Interviewer: How does a nanobody grip a surface where hydrophobic side chains lie among charged ones and exposed backbone? That is the problem posed by TusB, from Enterobacterales.

The target sequence is: MLHTLRHSPFQCDFSALLRMLGPDDDLLMLEDGVIAALSATESLRALQASGAALFALGDDLVARGLSRYIPVEIRLVDYNGFVALAVKNPQQMVW

The starting nanobody is: QVQLVESGGGLVQVGGSLRLSCVVSGSISNIFGIGWYRQAPGKRREMVADIFSSGYTDYAGSVKGRFTISRDNAKKTSYLQMNNVKPEDTGVYYCRLLSDDIYWGQGTQVTVSS

The two are predicted to dock like this:
């Protein structure tokens, strides 16, 4: 399943997201949701513990000046990469 | 199959200059940018510089003003110009694709001698 996180972990039901994430899921962080990917944060540790593949939209990181604070384990995509994730996952959930 | 090959490493004196190259080959569906990372013995691999497909560049604070990242899209090559090198710049330098999967080169050794 593709999960898209568009809100900061402080502005959505992040606990519900964490309960639903598993090793077979893809998580794409975009818009303000890219804040969940910042190094040395509790939100990042929780996402990494889920076993899901973690992606962030690179343009949203650059726009926020956050690109250098993202750990190397987070995959970066552009719009074409977002489309590829959506094609790969027939089911999606928005957060 | 995607390959990244770093070159240009070697011995350089403190205050000297060195230019690293990273050549990307193979079929890649999605490239957002190219980054340079380095690893000193016993330390974690750390970000040095990124260049994004938009042309935007970003640097670690420790190298800003001394290092310059650039690219040549026709040659699928990124360059890292290292000026005024310091002993703490010693390490293995890796290039990385900023893309939908994890791609690293094999690394090139840079040794700064006093």
């Amino acid at each position: 399943m593709l999960h898209t996180l568009r809100h900061s972990p402080f502005q959505c039901d992040f606990s519900a997201l964490l309960r639903m994430l598993g090793p077979d899921d893809d998580l794409l962080m975009l818009e303000d949701g890219v804040i969940a990917a910042l190094s040395a944060t509790e939100s990042l540790r929780a996402l990494q513990a889920s076993g899901a593949a973690l992606f962030a939209l690179g343009d949203d990181l650059v726009a926020r000046g956050l690109s250098r604070y993202i750990p190397v384990e987070i995959r970066l995509v552009d719009y074409n990469g977002f489309v590829a994730l959506a094609v790969k996952n027939p089911q999606q959930m928005v957060w | 199959q995607v390959q990244l090959v770093e070159s240009g490493g070697g011995l350089v004196q403190v205050g000297g200059s060195l230019r690293l190259s990273c050549v990307v080959s193979g079929s890649i569906s999605n490239i957002f940018g190219i980054g340079w990372y380095r690893q000193a013995p016993g330390k974690r691999r750390e970000m040095v510089a990124d260049i994004f497909s938009s042309g935007y560049t970003d640097y670690a604070g420790s190298v800003k003003g001394r290092f310059t990242i650039s690219r040549d899209n026709a040659k699928k090559t990124s360059y890292l110009q290292m000026n005024n090198v310091k002993p703490e710049d010693t390490g293995v330098y890796y290039c990385r694709l900023l893309s939908d999967d994890i791609y690293w080169g094999q690394g090139t050794q840079v040794t700064v001698s006093s």

Designer: It has to cover the greasy patches while giving buried polar groups a partner, across a site made of helices, strands and loops. Every structure and outcome here is computed, with no experimental measurement behind it. Numbering runs sequentially along each chain. Each variant is compared with the template, meaning the best design so far.

Interviewer: What is your verdict on Arg96 to Lys with Ile102 to Val, both in the binder's CDR3?

Designer: Unfavourable; predicted binding goes down. Arg96 hydrogen-bonds to the backbone of target Val72 and Ile74, and Ile102 rests against target Arg75. The variant has no reliable pose, so contacts cannot tell us which mutation is responsible.

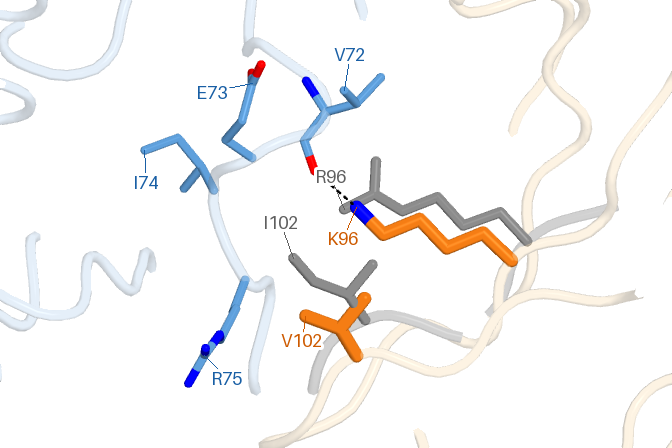
Arg96 to Lys and Ile102 to Val near target Val72, Ile74 and Arg75, with old side chains gray, new ones orange and target residues blue. Only one of the repeated predictions is pictured each time, with dashes for its possible hydrogen bonds; only those that persist from model to model count as bonds in the text.

Interviewer: Would Asp50 to His, in CDR2, make a stronger or weaker binder?

Designer: Much stronger, by prediction. Asp50 has no stable contact, whereas His50 hydrogen-bonds to the backbone of target Ser67. Binder Arg96 also trades its backbone partner, from target Val72 to Pro71. Removing an unpaired charge from the interface may help as well. This becomes the template.

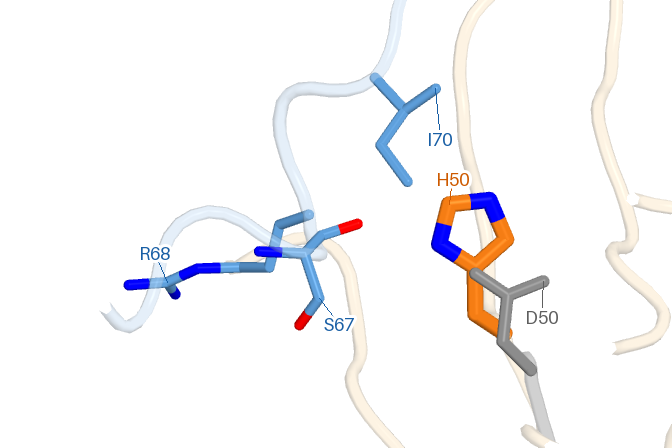
Asp50 to His beside target Ser67, Arg68 and Ile70.

Interviewer: With Asp100 to Leu and Ile102 to Trp, would the binder hold on more firmly?

Designer: Yes, more firmly in the model. Asp100 offers only a backbone bond to target Leu76. Leu100 bonds to target Arg75 through the backbone and nestles against Phe55, Val77, Gly81 and Leu85, a nonpolar patch that suits leucine. Trp102 keeps the contact with target Arg75 and adds Glu73. His50 loses its hydrogen bond, yet the pair wins overall, and both mutations join the template.

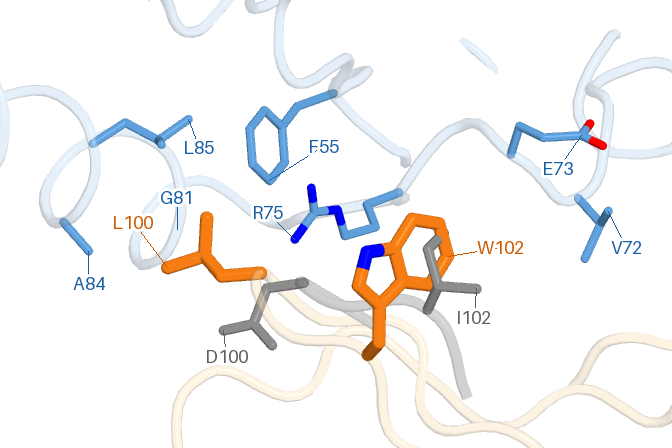
Asp100 to Leu and Ile102 to Trp with target Phe55, Glu73, Arg75, Gly81 and Leu85.

Interviewer: How do you judge Arg96 to Tyr?

Designer: Unfavourable; computed binding falls. Tyrosine still touches target Val72, but the hydrogen bonds to the backbone of Val72 and Ile74 disappear. Arginine's long reach and hydrogen-bond donors probably suit that loop better than a ring does.

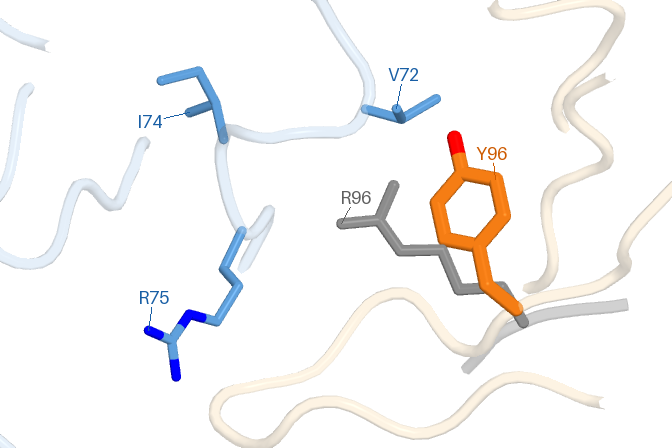
Arg96 to Tyr beside target Val72, Ile74 and Arg75.

Interviewer: Is Arg96 to Tyr combined with Leu98 to Met stronger or weaker?

Designer: Weaker, the prediction says. Met98 lies against target Leu76 just as leucine does, while Tyr96 only grazes the target and lacks arginine's backbone bonds. Methionine does not rescue the tyrosine mutation.

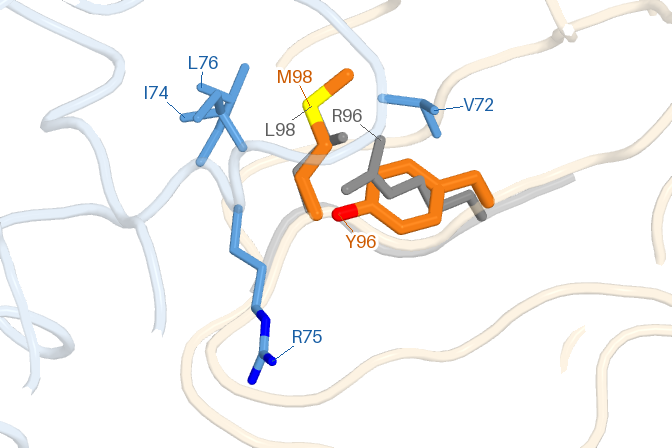
Arg96 to Tyr and Leu98 to Met near target Val72, Ile74 and Leu76.

Interviewer: Would Arg96 to Trp with Ser99 to Tyr give a firmer hold?

Designer: No, the predicted hold is far looser. In the template, Arg96 bonds to the target loop and Ser99 pairs its backbone with target Leu76. With both large rings present the model finds no dependable pose, so any suggestion of crowding is a guess.

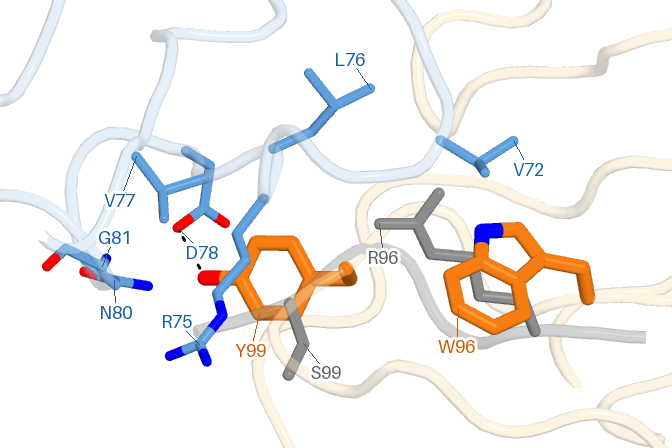
Ser99 to Tyr and Arg96 to Trp near target Val72, Arg75, Leu76 and Asp78.

Interviewer: What about Asp58 to Asn in CDR2, together with Ser99 to Leu?

Designer: Strongly unfavourable; predicted binding drops sharply. Binder Asp58 hydrogen-bonds to target Ser67 and the backbone of Arg68, and forms a salt bridge with that arginine. Neutral asparagine cannot make a salt bridge, but Ser99 changes too and the pose is uncertain, so the cause stays open.

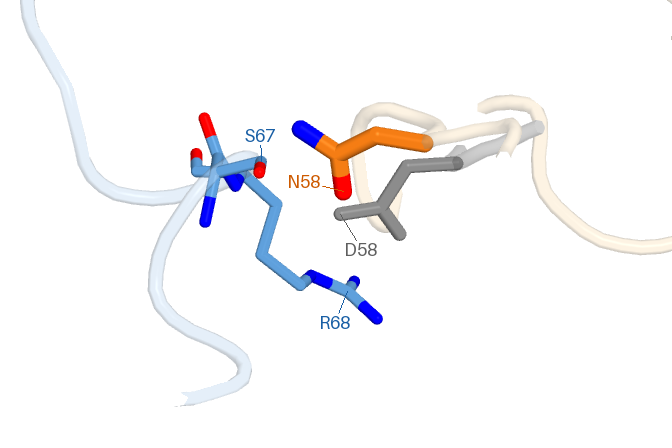
Asp58 to Asn beside target Ser67 and Arg68.

Interviewer: Does Trp102 to Gln strengthen or weaken binding?

Designer: It is expected to weaken it. Glutamine keeps the contact with target Arg75 but gives up Glu73, and binder Leu100 slips away from target Gly81. The broad indole ring seems better at covering these long charged side chains.

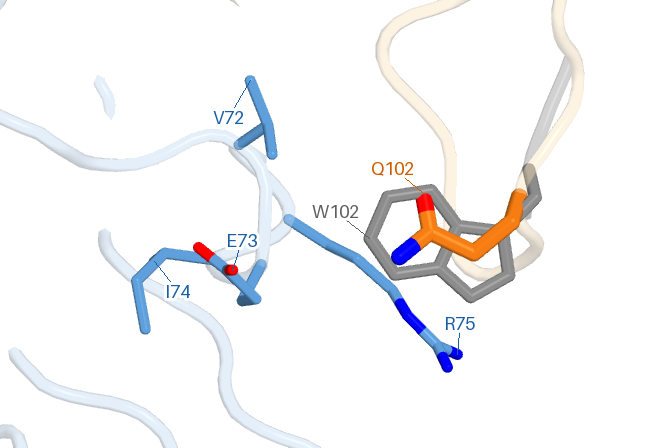
Trp102 to Gln beside target Glu73 and Arg75.

Interviewer: Would Ser99 to His tighten the grip?

Designer: No, the modelled grip is about the same. The backbone pairing with target Leu76 gives way to faint contacts with Arg75, Leu76 and Val77, and binder Arg96 loses its bond to target Ile74. The contacts don't explain why this costs so little. The template keeps serine.

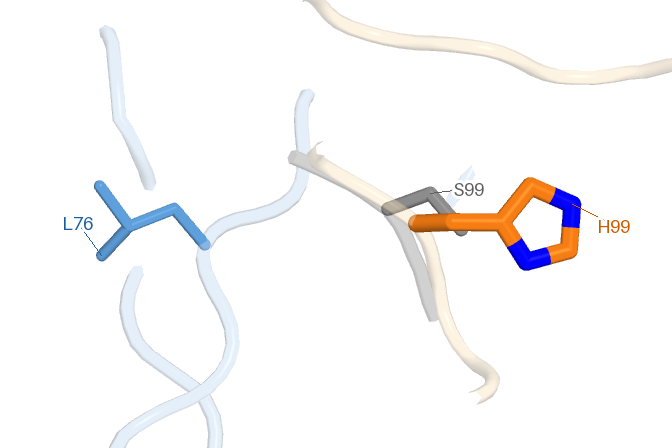
Ser99 to His beside target Leu76.

Interviewer: Your verdict on Tyr56 to Ile with Leu98 to Ile?

Designer: Unfavourable; computed binding declines. Ile98 still meets target Leu76, but Ile56, in CDR2, hardly reaches the Val62 that tyrosine covers on the target's helix. Binder Phe32 also shifts from target Gly58 and Asp59 towards Asn80 and Gly81. Either mutation could be behind that rearrangement.

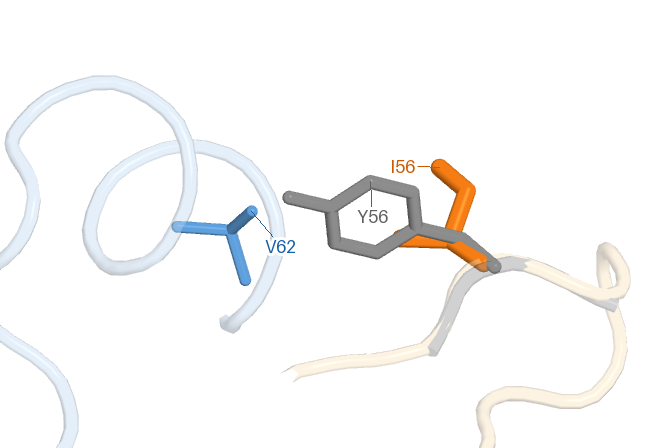
Tyr56 to Ile near target Val62, with the old binder laid onto the new pose.

Interviewer: Stronger or weaker with Tyr56 to Trp and Arg96 to Met?

Designer: Far weaker, as predicted. Despite its size, Trp56 only brushes target Val62. Met96 has no side-chain donors to replace arginine's and makes no lasting contact. Binder Phe32 shifts as it does in the previous variant, and the loss cannot be split between the mutations.

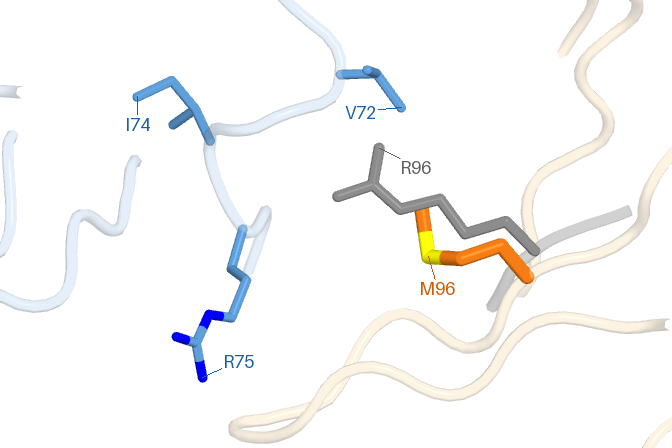
Arg96 to Met near target Val72, Ile74 and Arg75.

Interviewer: In CDR1, would Asn30 to His hold the target more firmly?

Designer: No, about as firmly in the prediction. Both residues lie against target Asn80, so one modest polar side chain appears to stand in for another. Asn30 stays.

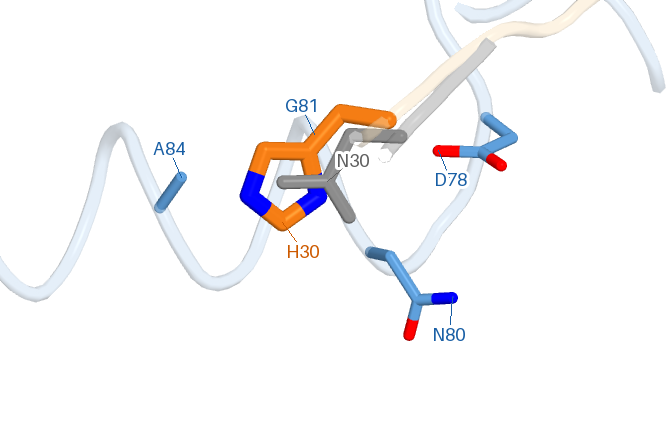
Asn30 to His near target Asp78, Asn80, Gly81 and Ala84.

Interviewer: And how do you rate Asn30 to Phe?

Designer: Very unfavourable; predicted binding falls a long way. The contact with target Asn80 goes, with nothing in its place. Binder Phe32 also leaves target Gly58 and Asp59, and Arg96 loses its bond to target Ile74. A wholly nonpolar ring may suit this polar spot poorly and disturb the pose.

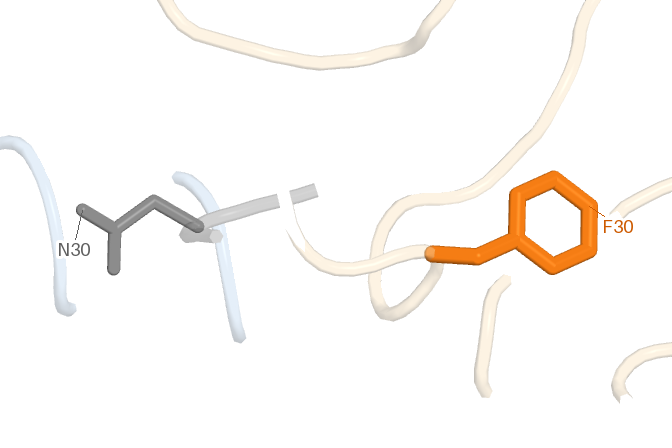
Asn30 to Phe, with the old binder laid onto the new pose and no target residue close enough to draw.

Interviewer: Would you call Arg96 to Leu stronger or weaker?

Designer: Weaker in the model. Leucine cannot replace the bonds to the target backbone and finds no persistent contact, while binder Leu98 loses target Leu76. As with tyrosine, this suggests that hydrophobic bulk is no substitute for arginine here.

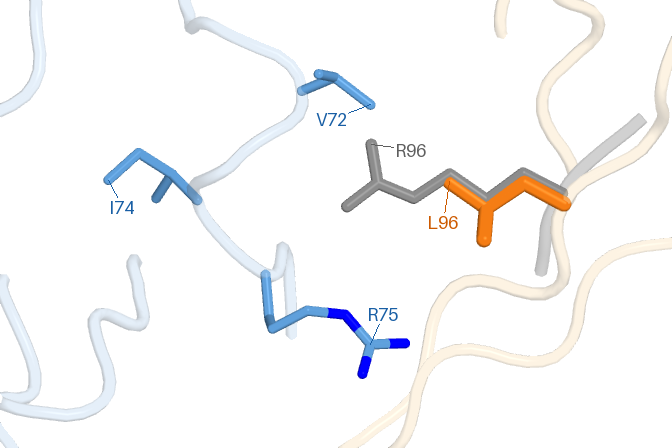
Arg96 to Leu near target Val72, Ile74 and Arg75.

Interviewer: Would the binder cling more firmly with Asn30 to Leu and Phe52 to His?

Designer: No, far less firmly, by computation. In the template, Asn30 meets target Asn80, and Phe52 in CDR2 covers target Val62 and Ser67. The pair makes a polar position greasy and a greasy one more polar, but without a trustworthy pose I cannot single out either.

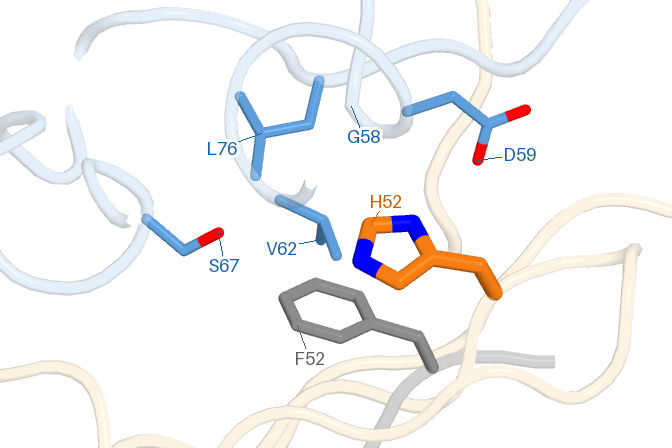
Phe52 to His near target Gly58, Val62, Ser67 and Leu76.

Interviewer: How does His50 back to Asp fare alongside Asp58 to Asn?

Designer: Very unfavourably; predicted binding is much lower. Asn58 merely touches target Ser67, without aspartate's hydrogen bonds or its salt bridge to Arg68. Asp50 only skims target Leu76, where histidine skims Ser67 as well. Undoing the earlier gain at position 50 could account for much of the drop, so Asn58 cannot take all the blame.

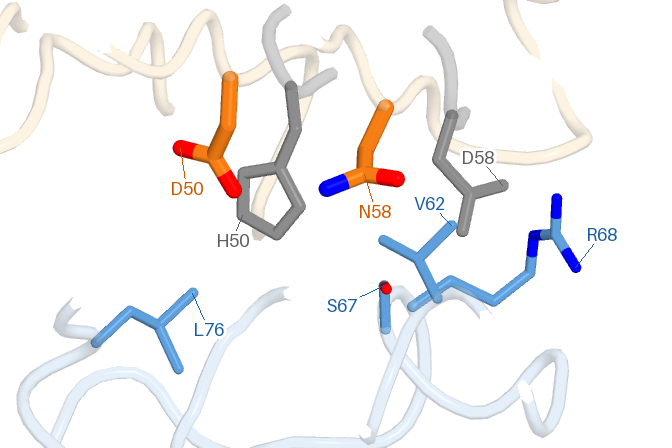
Asp58 to Asn and His50 to Asp near target Ser67, Arg68 and Leu76.

Interviewer: Is Asn30 to Tyr with Trp102 to Asp a stronger or weaker combination?

Designer: Weaker, according to the prediction. Tyr30 keeps target Asn80 and adds Ala84, so a large ring can make contact there. Asp102 touches target Arg75 without forming a salt bridge, and loses Glu73. That echoes the glutamine variant, though the two mutations are not separated here.

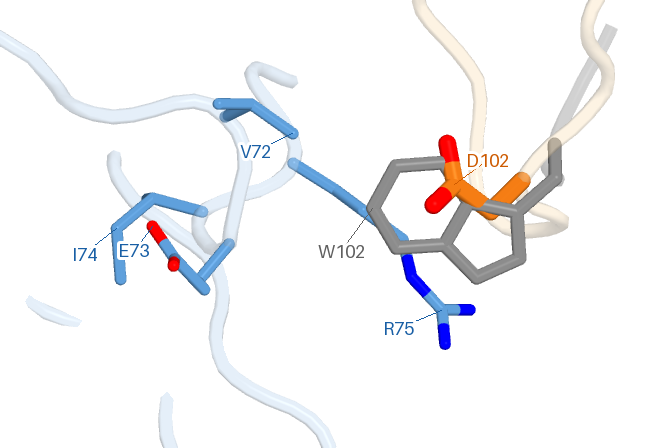
Trp102 to Asp beside target Glu73 and Arg75.

Interviewer: Would Phe32 to Leu, in CDR1, give a firmer hold?

Designer: Yes, a firmer one is predicted. Leucine keeps target Gly58, Leu76, Val77 and Asp78 but drops Asp59, and binder Phe52 moves from target Ser67 to Gly58. Perhaps the smaller side chain lets the surfaces settle together. Binder Arg96 loses its bond to target Ile74, so the contacts alone don't account for the gain. This becomes the template.

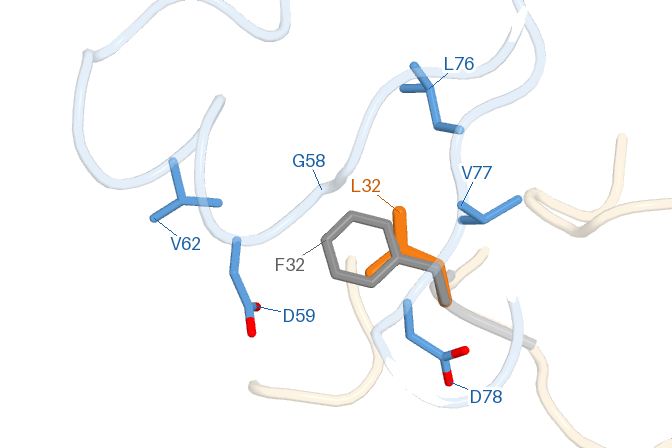
Phe32 to Leu among target Gly58, Asp59, Leu76, Val77 and Asp78.

Interviewer: What is the verdict on Tyr59 to Gly, in CDR2?

Designer: Neutral; computed binding is flat. Either residue makes only glancing contact with target Arg68. Binder Asp58 loses its salt bridge with no evident penalty, a caution against crediting that bridge alone. The template keeps tyrosine.

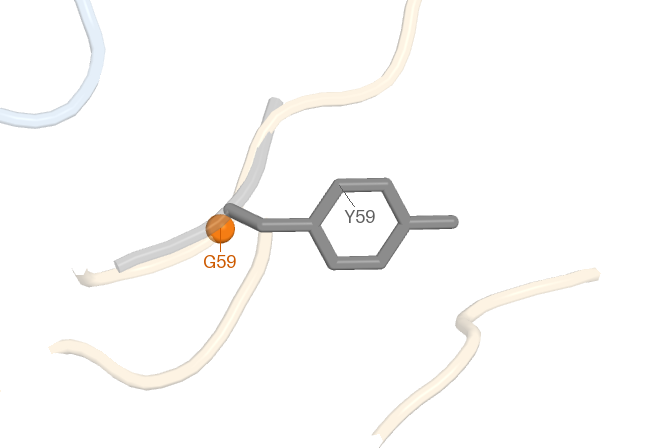
Tyr59 to Gly, with no target residue close enough to draw.

Interviewer: Which design comes out best overall?

Designer: The one carrying Phe32 to Leu, Asp50 to His, Asp100 to Leu and Ile102 to Trp. It is predicted to bind far better than the start, with a confidently modelled interface.

Its sequence is: QVQLVESGGGLVQVGGSLRLSCVVSGSISNILGIGWYRQAPGKRREMVAHIFSSGYTDYAGSVKGRFTISRDNAKKTSYLQMNNVKPEDTGVYYCRLLSLDWYWGQGTQVTVSS

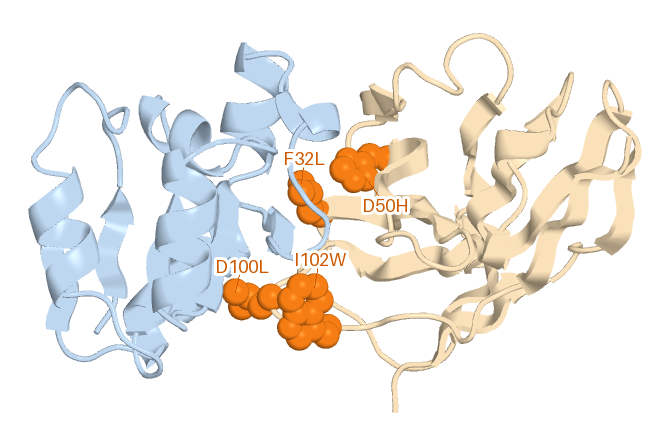
The whole final complex, with the target pale blue, the binder pale orange and side chains that differ from the start as orange spheres.

Interviewer: So what does this target want from a binder?

Designer: The predictions favour a CDR3 that satisfies the target's backbone and covers its side chains. Binder Arg96 bonds to target Val72, while Leu98 and the backbone of Ser99 meet Leu76. Leu100 fills the patch around target Phe55, Val77 and Leu85, and Trp102 spans Glu73 and Arg75. Framework Tyr37 and Trp104 add cover for target Val72.

In CDR2, they favour histidine over aspartate at 50, and keeping Phe52 and Tyr56 against target Val62 and Asp58 beside target Ser67 and Arg68, although those last three are only changed in paired mutations. In CDR1, they favour leucine at 32 and asparagine or histidine at 30. They argue against replacing Arg96, putting phenylalanine at 30, or trading Trp102 for a smaller polar side chain.